The site on this target, a DUF1775 domain-containing protein from Pseudomonadota, posed a problem of mixed chemistry. Its strands carried a few greasy side chains among hydroxyl groups and charges of both signs, so a binder had to cover nonpolar surface without stranding the polar groups beside it.

Target sequence: MKKCFTLLALMGATAAQAHVTLDPSTATAGAYQKLAFRVGHGCDGKATTGLTVTLPDGATHAKPMPKPGWKIAVTDSGALHEISWRGGSLPDAYFDEFVVQVKLSGEPGKLYFRVVQECGKVSVAWDEIAGEKMKAPAPVLDVLPAPAGAQAHAH

Starting nanobody (VHH): QVQLVESGGGLVQAGGSLRLSCAASGYTDDIYLMGWFRQAPGKEREGVAAMLFLLNLTLYADSVKGRFTISRDKGKNTVYLQMDSLKPEDTATYYCAAAEYPDAALEEFHWGQGTQVTVSS

Predicted starting complex, target first:
């Protein structure tokens, strides 16, 4: 009797659970867009105590959602456009989301949000944009063209 | 404490160039960011260029993109601002700045004393 070797099904997953990621993964150019930076793990088992997001060109007017237990700062100073959450504690066993609304430019394309995750004195940079085996990729938003005839949304 | 010393300011004609330098000393191992801010009379201090060391990222204000370049001398903990194609509106006091934390607010930055840049028309 022949035996099926269909045991190779589930190997595709996984490093995504270690990464800081975005929800949603796509958005419409020119829209106001809610972004959730999902943190699924601490740093080597240590709790997350800070998160700093550097906004790319193409994402402006950052307005973070209030987050109990965290002090939130927005820096908008010429060259420097950042959002930080600090003073909290996200245990390694839990996940959470760090939420901000931004205005997207009218330019379609990929936006990369470089993130520094702090776990006490340890930091992890999520900043890789290109490469075959990215260990710490930057969260990415794929901005799609607005539908034909659409202008900036009023939402 | 981190100490920052700027140099290289001066008077230059429009279209000219200057190179600012900022040497960091003291407890420099934890510096996350070094950069340049400027303040003209009657205006708020604005970020001109920054180098985010942990992210390997350089950032520029829109008003200086393509004209100014930030760079680093890793061996000396020194950053530079090469300013080309200078305009009268670039006239300001230029401050070196450093942050020890990614989440530091601007008020928590270390600041140099400033160096004057004056661009004549």
């Amino acid at each position: 009797m022949k035996k099926c070797f269909t045991l190779l099904a589930l190997m595709g997953a996984t490093a995504a659970q270690a990464h800081v990621t975005l929800d949603p993964s796509t958005a419409t150019a020119g829209a106001y867009q809610k972004l959730a930076f999902r943190v699924g793990h601490g740093c080597d088992g240590k709790a997350t105590t800070g998160l700093t997001v550097t906004l790319p060109d193409g994402a402006t007017h950052a307005k973070p959602m209030p987050k109990p237990g965290w002090k939130i700062a927005v820096t908008d100073s010429g060259a420097l456009h950042e959002i930080s959450w600090r003073g909290g504690s996200l245990p390694d066993a839990y996940f959470d989301e760090f939420v901000v609304q931004v205005k997207l430019s009218g330019e379609p394309g990929k936006l990369y949000f470089r993130v520094v995750q702090e776990c006490g004195k340890v930091s992890v940079a999520w900043d890789e944009i290109a490469g075959e085996k990215m260990k710490a990729p930057a969260p990415v938003l794929d901005v799609l063209p607005a539908p034909a005839g659409a202008q900036a949304h009023a939402h | 404490q981190v100490q920052l010393v700027e140099s290289g300011g001066g008077l230059v004609q429009a279209g000219g160039s200057l190179r600012l330098s900022c040497a960091a000393s003291g407890y420099t191992d934890d510096i996350y960011l070094m950069g340049w801010f400027r303040q003209a009379p009657g205006k708020e201090r604005e970020g001109v260029a920054a180098m985010l060391f942990l992210l390997n990222l350089t950032l520029y204000a829109d008003s200086v993109k393509g004209r100014f370049t930030i760079s680093r001398d890793k061996g000396k903990n020194t950053v530079y601002l090469q300013m080309d194609s200078l305009k009268p509106e670039d006239t300001a006091t230029y401050y070196c700045a450093a942050a020890e934390y990614p989440d530091a607010a601007l008020e928590e930055f270390h600041w140099g004393q400033g160096t004057q840049v004056t661009v004549s028309s």

Numbering runs sequentially along each chain rather than by an antibody scheme. All structures and outcomes described here were computed, and none was checked by experiment.

In the starting model, the binder's Tyr32, Leu54, Leu55 and Pro102 gathered around target Val116, while its Leu33 and Phe109 met target Leu80. Of the three binding loops, CDR3 reached furthest along the polar surface around target Arg86. Each variant was built on the current lead, initially this design, and compared with it. Every replacement was in the binder.

## Variant 1: position 108

Glu108→Trp in CDR3 gave a large predicted loss. The glutamate had formed a salt bridge with target Arg86, and the variant could not be placed on the target with confidence. A bulky, neutral indole cannot pair charges, so either the lost carboxylate or the added volume may have been responsible.

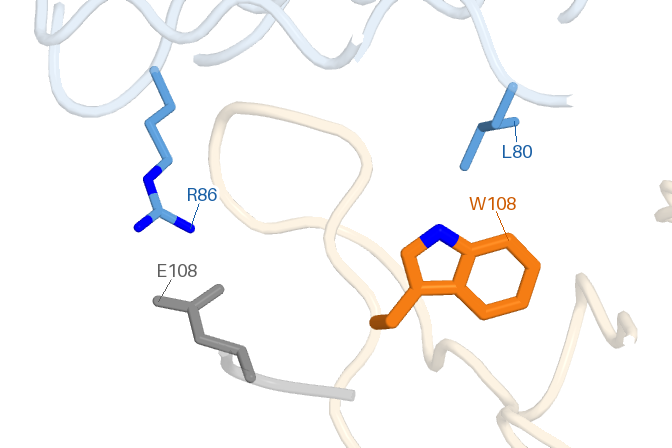
Glu108→Trp laid onto the earlier pose near target Leu80 and Arg86, with the old side chain gray, the new one orange and target residues blue. The close-ups each come from a single predicted structure, whose polar contacts are dashed; the text counts only contacts that most of the models share.

## Variant 2: positions 52 and 57

With Leu52→Val and Leu57→Asn in CDR2, predicted binding was sharply reduced. Leu52 had grazed target Thr54, Leu80 and Glu82, and Leu57 had rested against target Arg114. No reliable pose emerged. Both replacements removed nonpolar surface, but their effects could not be separated.

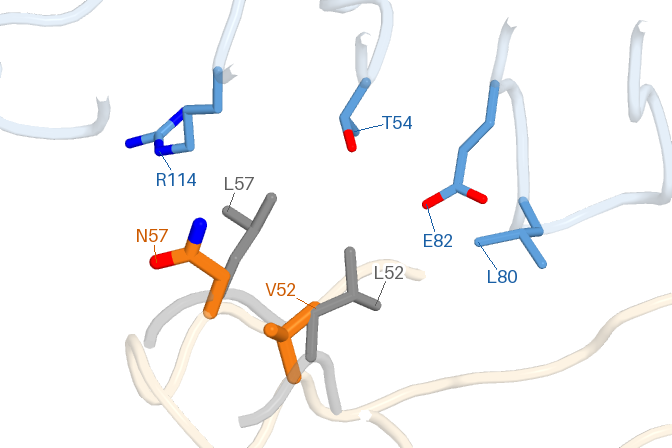
Leu52→Val and Leu57→Asn on the earlier pose, with target Thr54, Leu80, Glu82 and Arg114.

## Variant 3: position 57

Leu57→Phe was predicted to be severely damaging. The packing against target Arg114 gave way to an uncertain binding mode. Aromatic rings often stack well on arginine, so the result suggested that leucine's shape mattered here, beyond its hydrophobicity.

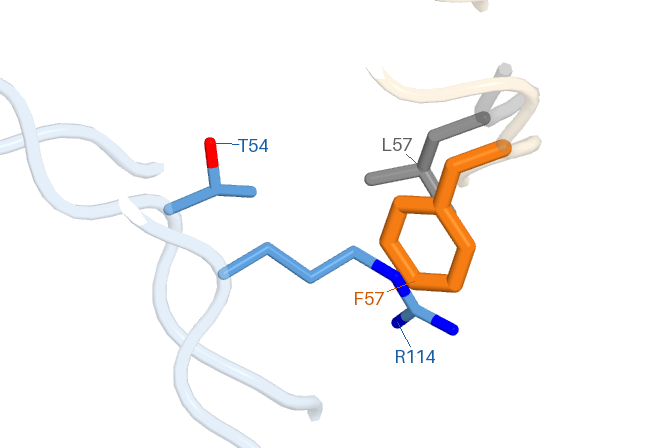
Leu57→Phe beside target Thr54 and Arg114.

## Variant 4: position 104

Ala104→Asp in CDR3 came out far behind in the prediction. Alanine had only brushed target Arg86, and the variant had no dependable pose. Although an acid might seem to suit arginine, it also adjoined the binder's own Asp103 and may have been costly to desolvate.

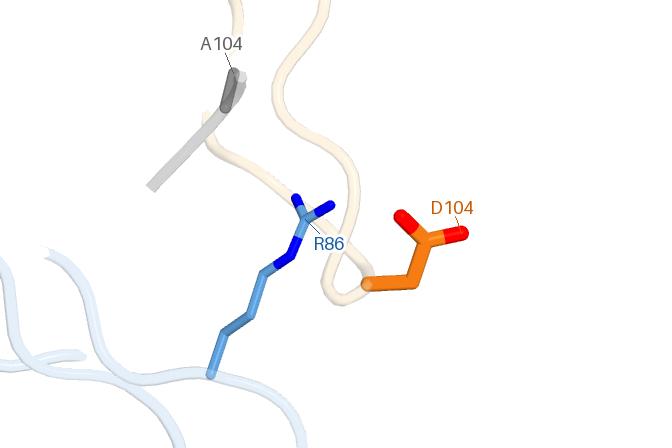
Ala104→Asp on the earlier pose, near target Arg86.

## Variant 5: position 102

Pro102→Phe in CDR3 reduced predicted binding. Proline had lain against target Thr52, Val116 and Glu118, with a backbone hydrogen bond to Thr52. Phenylalanine instead met target Lys121 and bonded through its backbone to Glu118.

Binder Asp103 lost its backbone bonds to target Thr52 and Arg86. New contacts, including binder Tyr32 with target Glu82 and binder Tyr101 with target Val116, apparently did not compensate for the rearrangement.

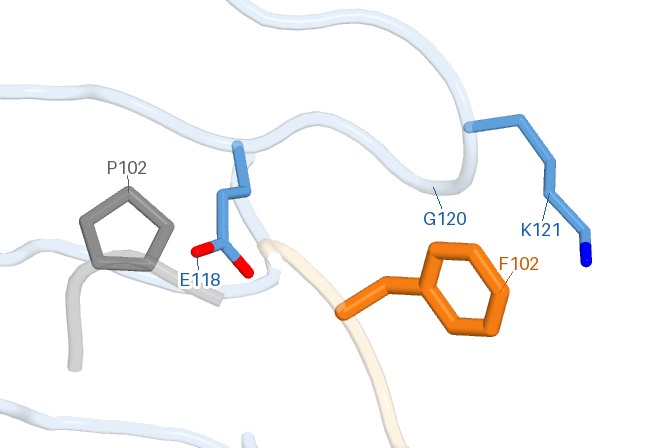
Pro102→Phe with target Glu118, Gly120 and Lys121, the old binder laid onto the new pose.

## Variant 6: positions 57 and 102

Combining Leu57→Phe with Pro102→Val produced a large predicted loss. The original residues had covered target Arg114 and the Val116 region, respectively, and the variant's placement was unresolved. Since Leu57→Phe was highly damaging alone, little could be learned about valine.

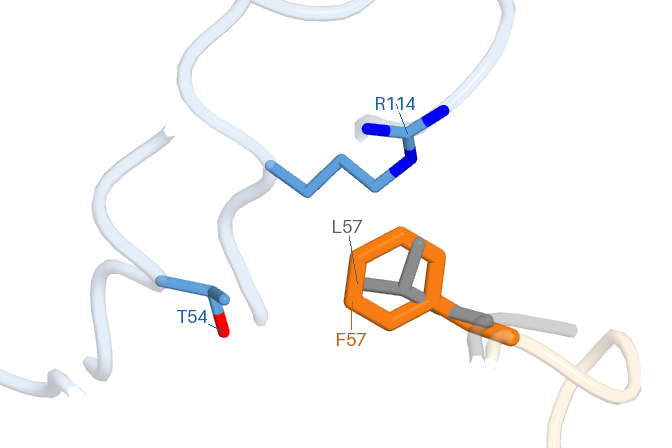
Leu57→Phe on the earlier pose, with target Thr54 and Arg114.

## Variant 7: position 102

Pro102→Leu was expected to reduce affinity greatly. Leucine retained the contact with target Val116 but not those with Thr52 and Glu118. Binder Asp103 settled against target Ser84 and lost its backbone bonds to Thr52 and Arg86. As with phenylalanine, a hydrophobic side chain did not suffice, suggesting that proline's compact ring helped shape the loop.

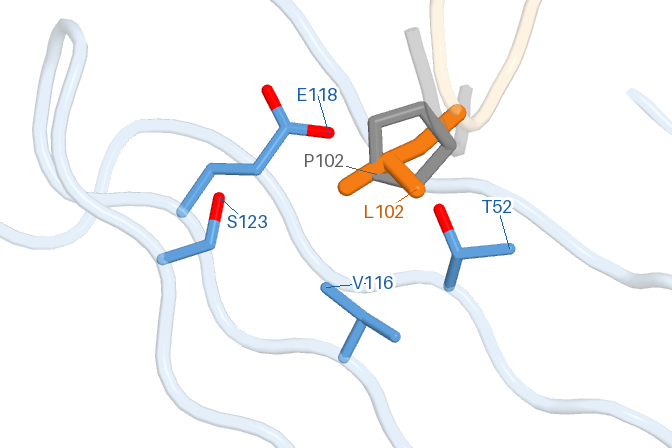
Pro102→Leu among target Thr52, Val116, Glu118 and Ser123.

## Variant 8: position 32

Tyr32→Met in CDR1 left predicted binding much reduced. Tyrosine had leaned on target Val116, whereas the methionine variant found no convincing orientation. A flexible thioether may have been a poor substitute for a flat ring with a polar tip.

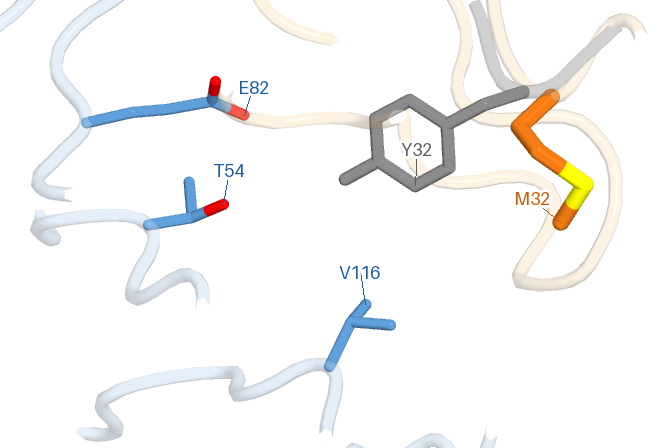
Tyr32→Met on the earlier pose, near target Thr54, Glu82 and Val116.

## Variant 9: position 105

Ala105→Pro in CDR3 improved predicted binding and became the current lead. Alanine had skimmed target Arg86, and proline made no persistent contact with the target at all.

Its neighbors shifted, however. Binder Tyr101 now packed against target Arg86, the Pro102 backbone bonded to that arginine instead of Thr52, and Asp103 exchanged its backbone bonds to Thr52 and Arg86 for a hydrogen bond to target Thr75. Proline restricts backbone rotation, so the benefit probably arose from loop conformation.

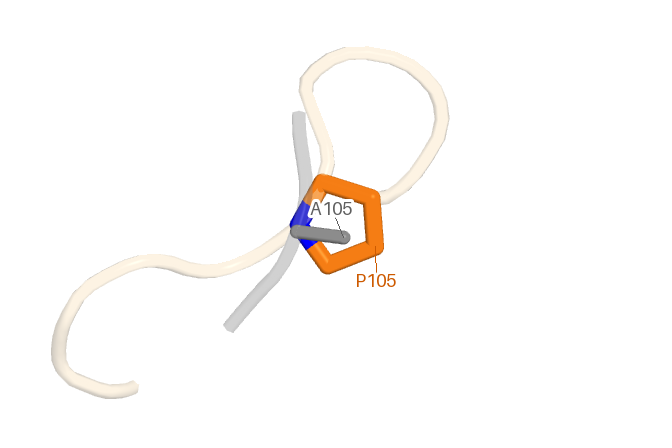
Ala105→Pro, with no target residue close enough to be drawn.

## Variant 10: positions 32 and 55

Tyr32→Ser together with Leu55→Ile fell far behind in the prediction. Both original residues had touched target Val116, and Leu55 in CDR2 had also reached Arg114 and Asp127. The resulting pose was unreliable. Removing the ring, moving the leucine's branch point, or both could have spoiled the fit.

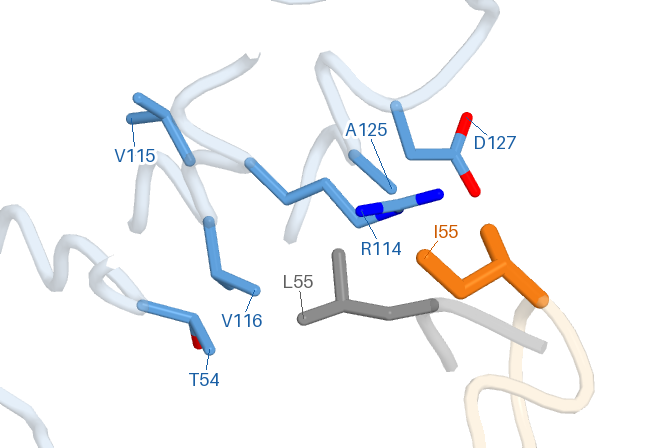
Leu55→Ile on the earlier pose, with target Thr54, Arg114, Val116 and Asp127.

## Variant 11: position 102

Pro102→Glu was predicted to be highly damaging. In the current lead, proline covered target Thr52 and Val116 and bonded through its backbone to Arg86; with glutamate, no arrangement was credible. The ring's constraint was again lost, and a charge near nonpolar Val116 and acidic Glu118 may have added to the cost.

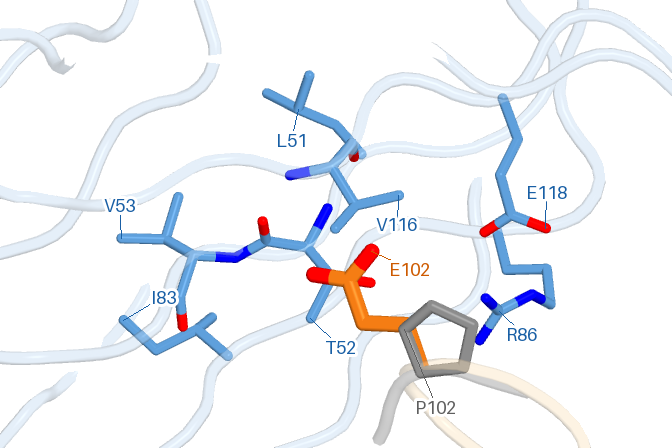
Pro102→Glu on the earlier pose, with target Thr52, Arg86, Val116 and Glu118.

## Variant 12: positions 55 and 59

A large predicted loss followed Leu55→Thr and Leu59→Lys in CDR2. Leu55 had spanned target Arg114, Val116 and Asp127, while Leu59 had covered target Ala79. The complex could no longer be modelled confidently. Both contacts became more polar, though neither replacement could be singled out.

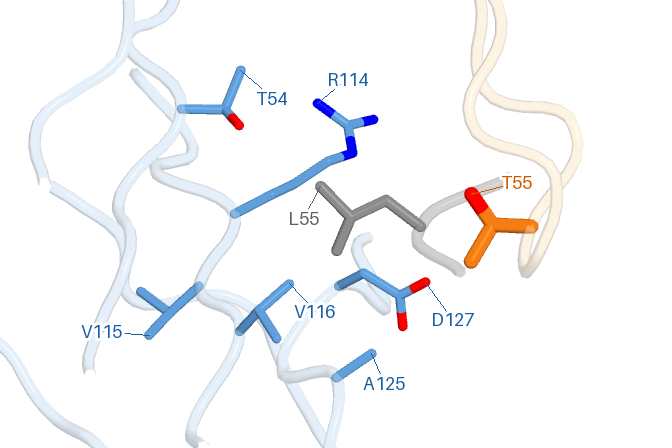
Leu55→Thr on the earlier pose, near target Arg114, Val116, Ala125 and Asp127.

## Variant 13: positions 50 and 57

Ala50→Trp and Leu57→Lys in CDR2 were together expected to reduce affinity sharply. Ala50 had just reached target Leu80, and Leu57 had lain along target Arg114. The variant's orientation remained uncertain. Crowding by tryptophan and repulsion between lysine and arginine were both plausible causes.

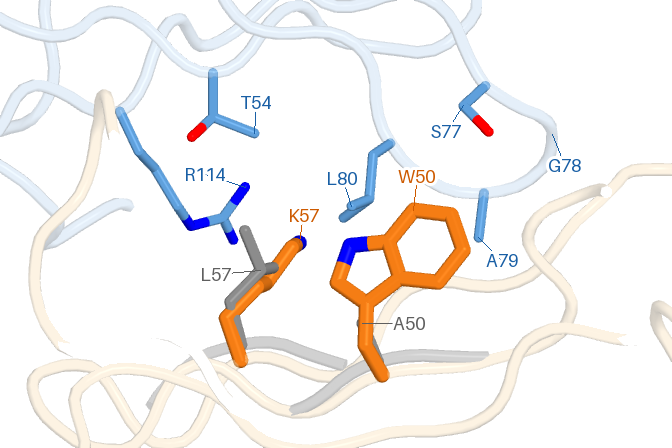
Ala50→Trp and Leu57→Lys on the earlier pose, with target Ser77, Ala79, Leu80 and Arg114.

## Variant 14: positions 52 and 109

For Leu52→Ala with Phe109→Tyr, predicted binding was greatly reduced. Leu52 had lightly touched target Thr54, Leu80 and Glu82, and Phe109 in CDR3 had packed against Leu80. No trustworthy pose remained. Alanine may have left a gap, or the added hydroxyl may have suited this greasy patch poorly.

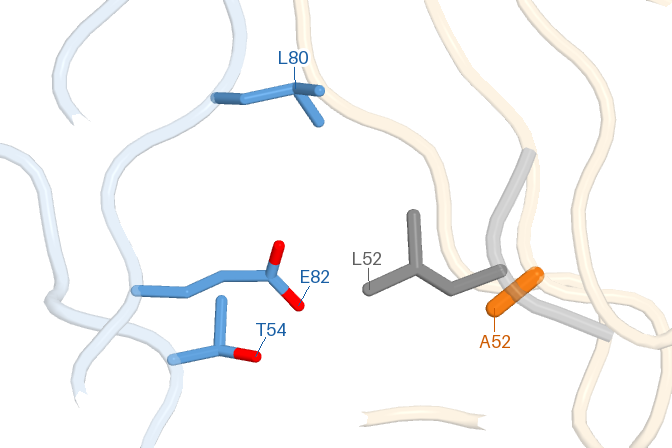
Leu52→Ala on the earlier pose, beside target Thr54, Leu80 and Glu82.

## Variant 15: positions 101 and 103

Tyr101→Arg and Asp103→Gly in CDR3 brought a predicted gain and were carried forward into the current lead. Asp103 had hydrogen-bonded to target Thr75 and Ser84 but sat near the like charge of target Glu82. Glycine removed that carboxylate and bonded to Ser84 through its backbone. Arg101, like the tyrosine, packed against target Arg86, despite their shared positive charge.

Binder Leu106 regained contact with target Thr75, while binder Phe37 lost its contact with Leu80 and Pro102 its backbone bond to Arg86. Relief of acidic repulsion was a plausible explanation, but neither replacement was tested alone.

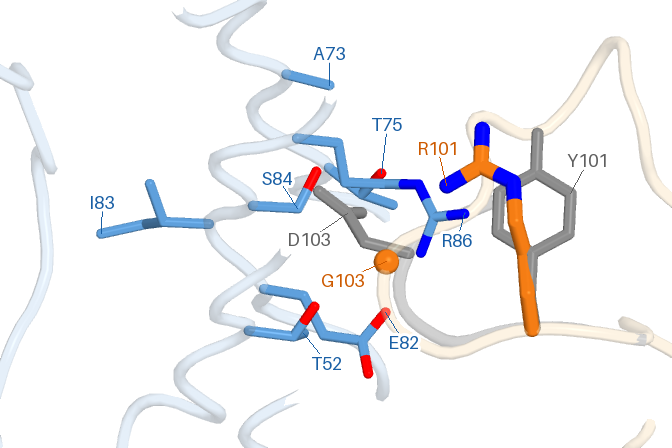
Tyr101→Arg and Asp103→Gly, with target Thr75, Glu82, Ser84 and Arg86.

## Variant 16: position 54

Leu54→Asp in CDR2 was predicted to be tolerated, with little change, and was not retained. Leucine had packed against target Val116, whereas aspartate only grazed target Ala125 and Asp127. This position probably lay at the rim, where a charge could remain hydrated.

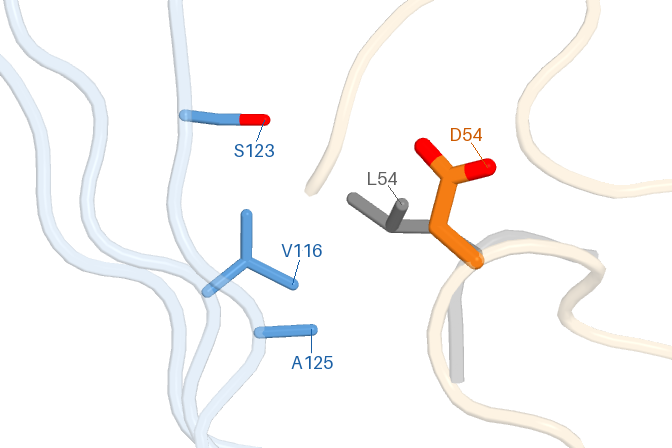
Leu54→Asp near target Val116, Ser123 and Ala125.

## Variant 17: position 104

Ala104→Ser left predicted binding essentially unchanged, and the current lead stood. Alanine had skimmed target Thr75; serine lightly touched both Thr75 and Arg86. Binder Tyr32 gained a hydrogen bond to target Glu82, and Arg101 a salt bridge to target Glu118. These contacts did not explain the lack of benefit.

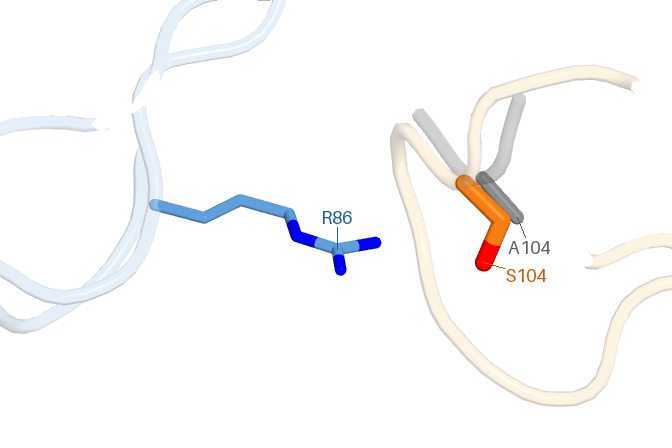
Ala104→Ser beside target Arg86.

## The resulting design

The best design was variant 15, carrying Tyr101→Arg, Asp103→Gly and Ala105→Pro. It came out far ahead of the starting nanobody in the prediction, with a confidently modelled interface.

Final sequence: QVQLVESGGGLVQAGGSLRLSCAASGYTDDIYLMGWFRQAPGKEREGVAAMLFLLNLTLYADSVKGRFTISRDKGKNTVYLQMDSLKPEDTATYYCAAAERPGAPLEEFHWGQGTQVTVSS

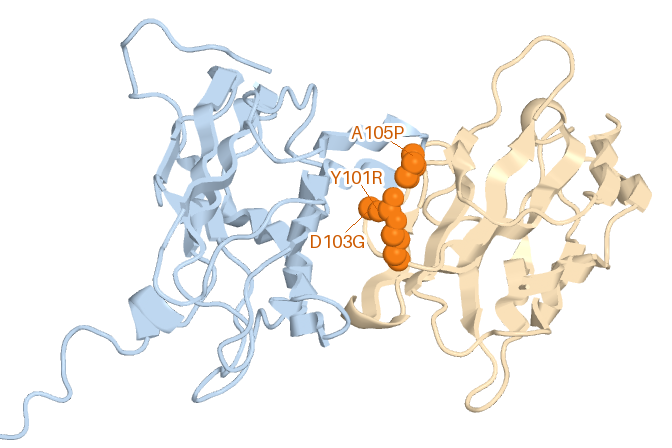
The final complex, with the target pale blue, the binder pale orange and the side chains that differ from the start as orange spheres.

The predictions favored preserving close nonpolar packing: binder Tyr32 and Pro102 on target Val116, and Leu57 on target Arg114. They also supported keeping binder Leu52, Leu55, Leu59 and Phe109, although these were replaced only alongside other residues. Binder Leu33 on target Leu80, the Gly47 backbone bonds to target Ser77 and Ala79, and the Lys65 salt bridge to target Asp57 persisted but went untested.

In CDR3, the predictions favored proline at 105 and the pairing of Arg101 with Gly103, which left no acid at 103 beside target Glu82. Position 104 accepted a small, neutral side chain, and position 54 in CDR2 tolerated a charge. The changes to avoid were replacing Pro102, exchanging Tyr32 for methionine, and introducing phenylalanine at 57, aspartate at 104 or tryptophan at 108, although Glu108's salt bridge was absent from the final model. Overall, the modelled site preferred a constrained loop and snug hydrophobic contacts to added bulk.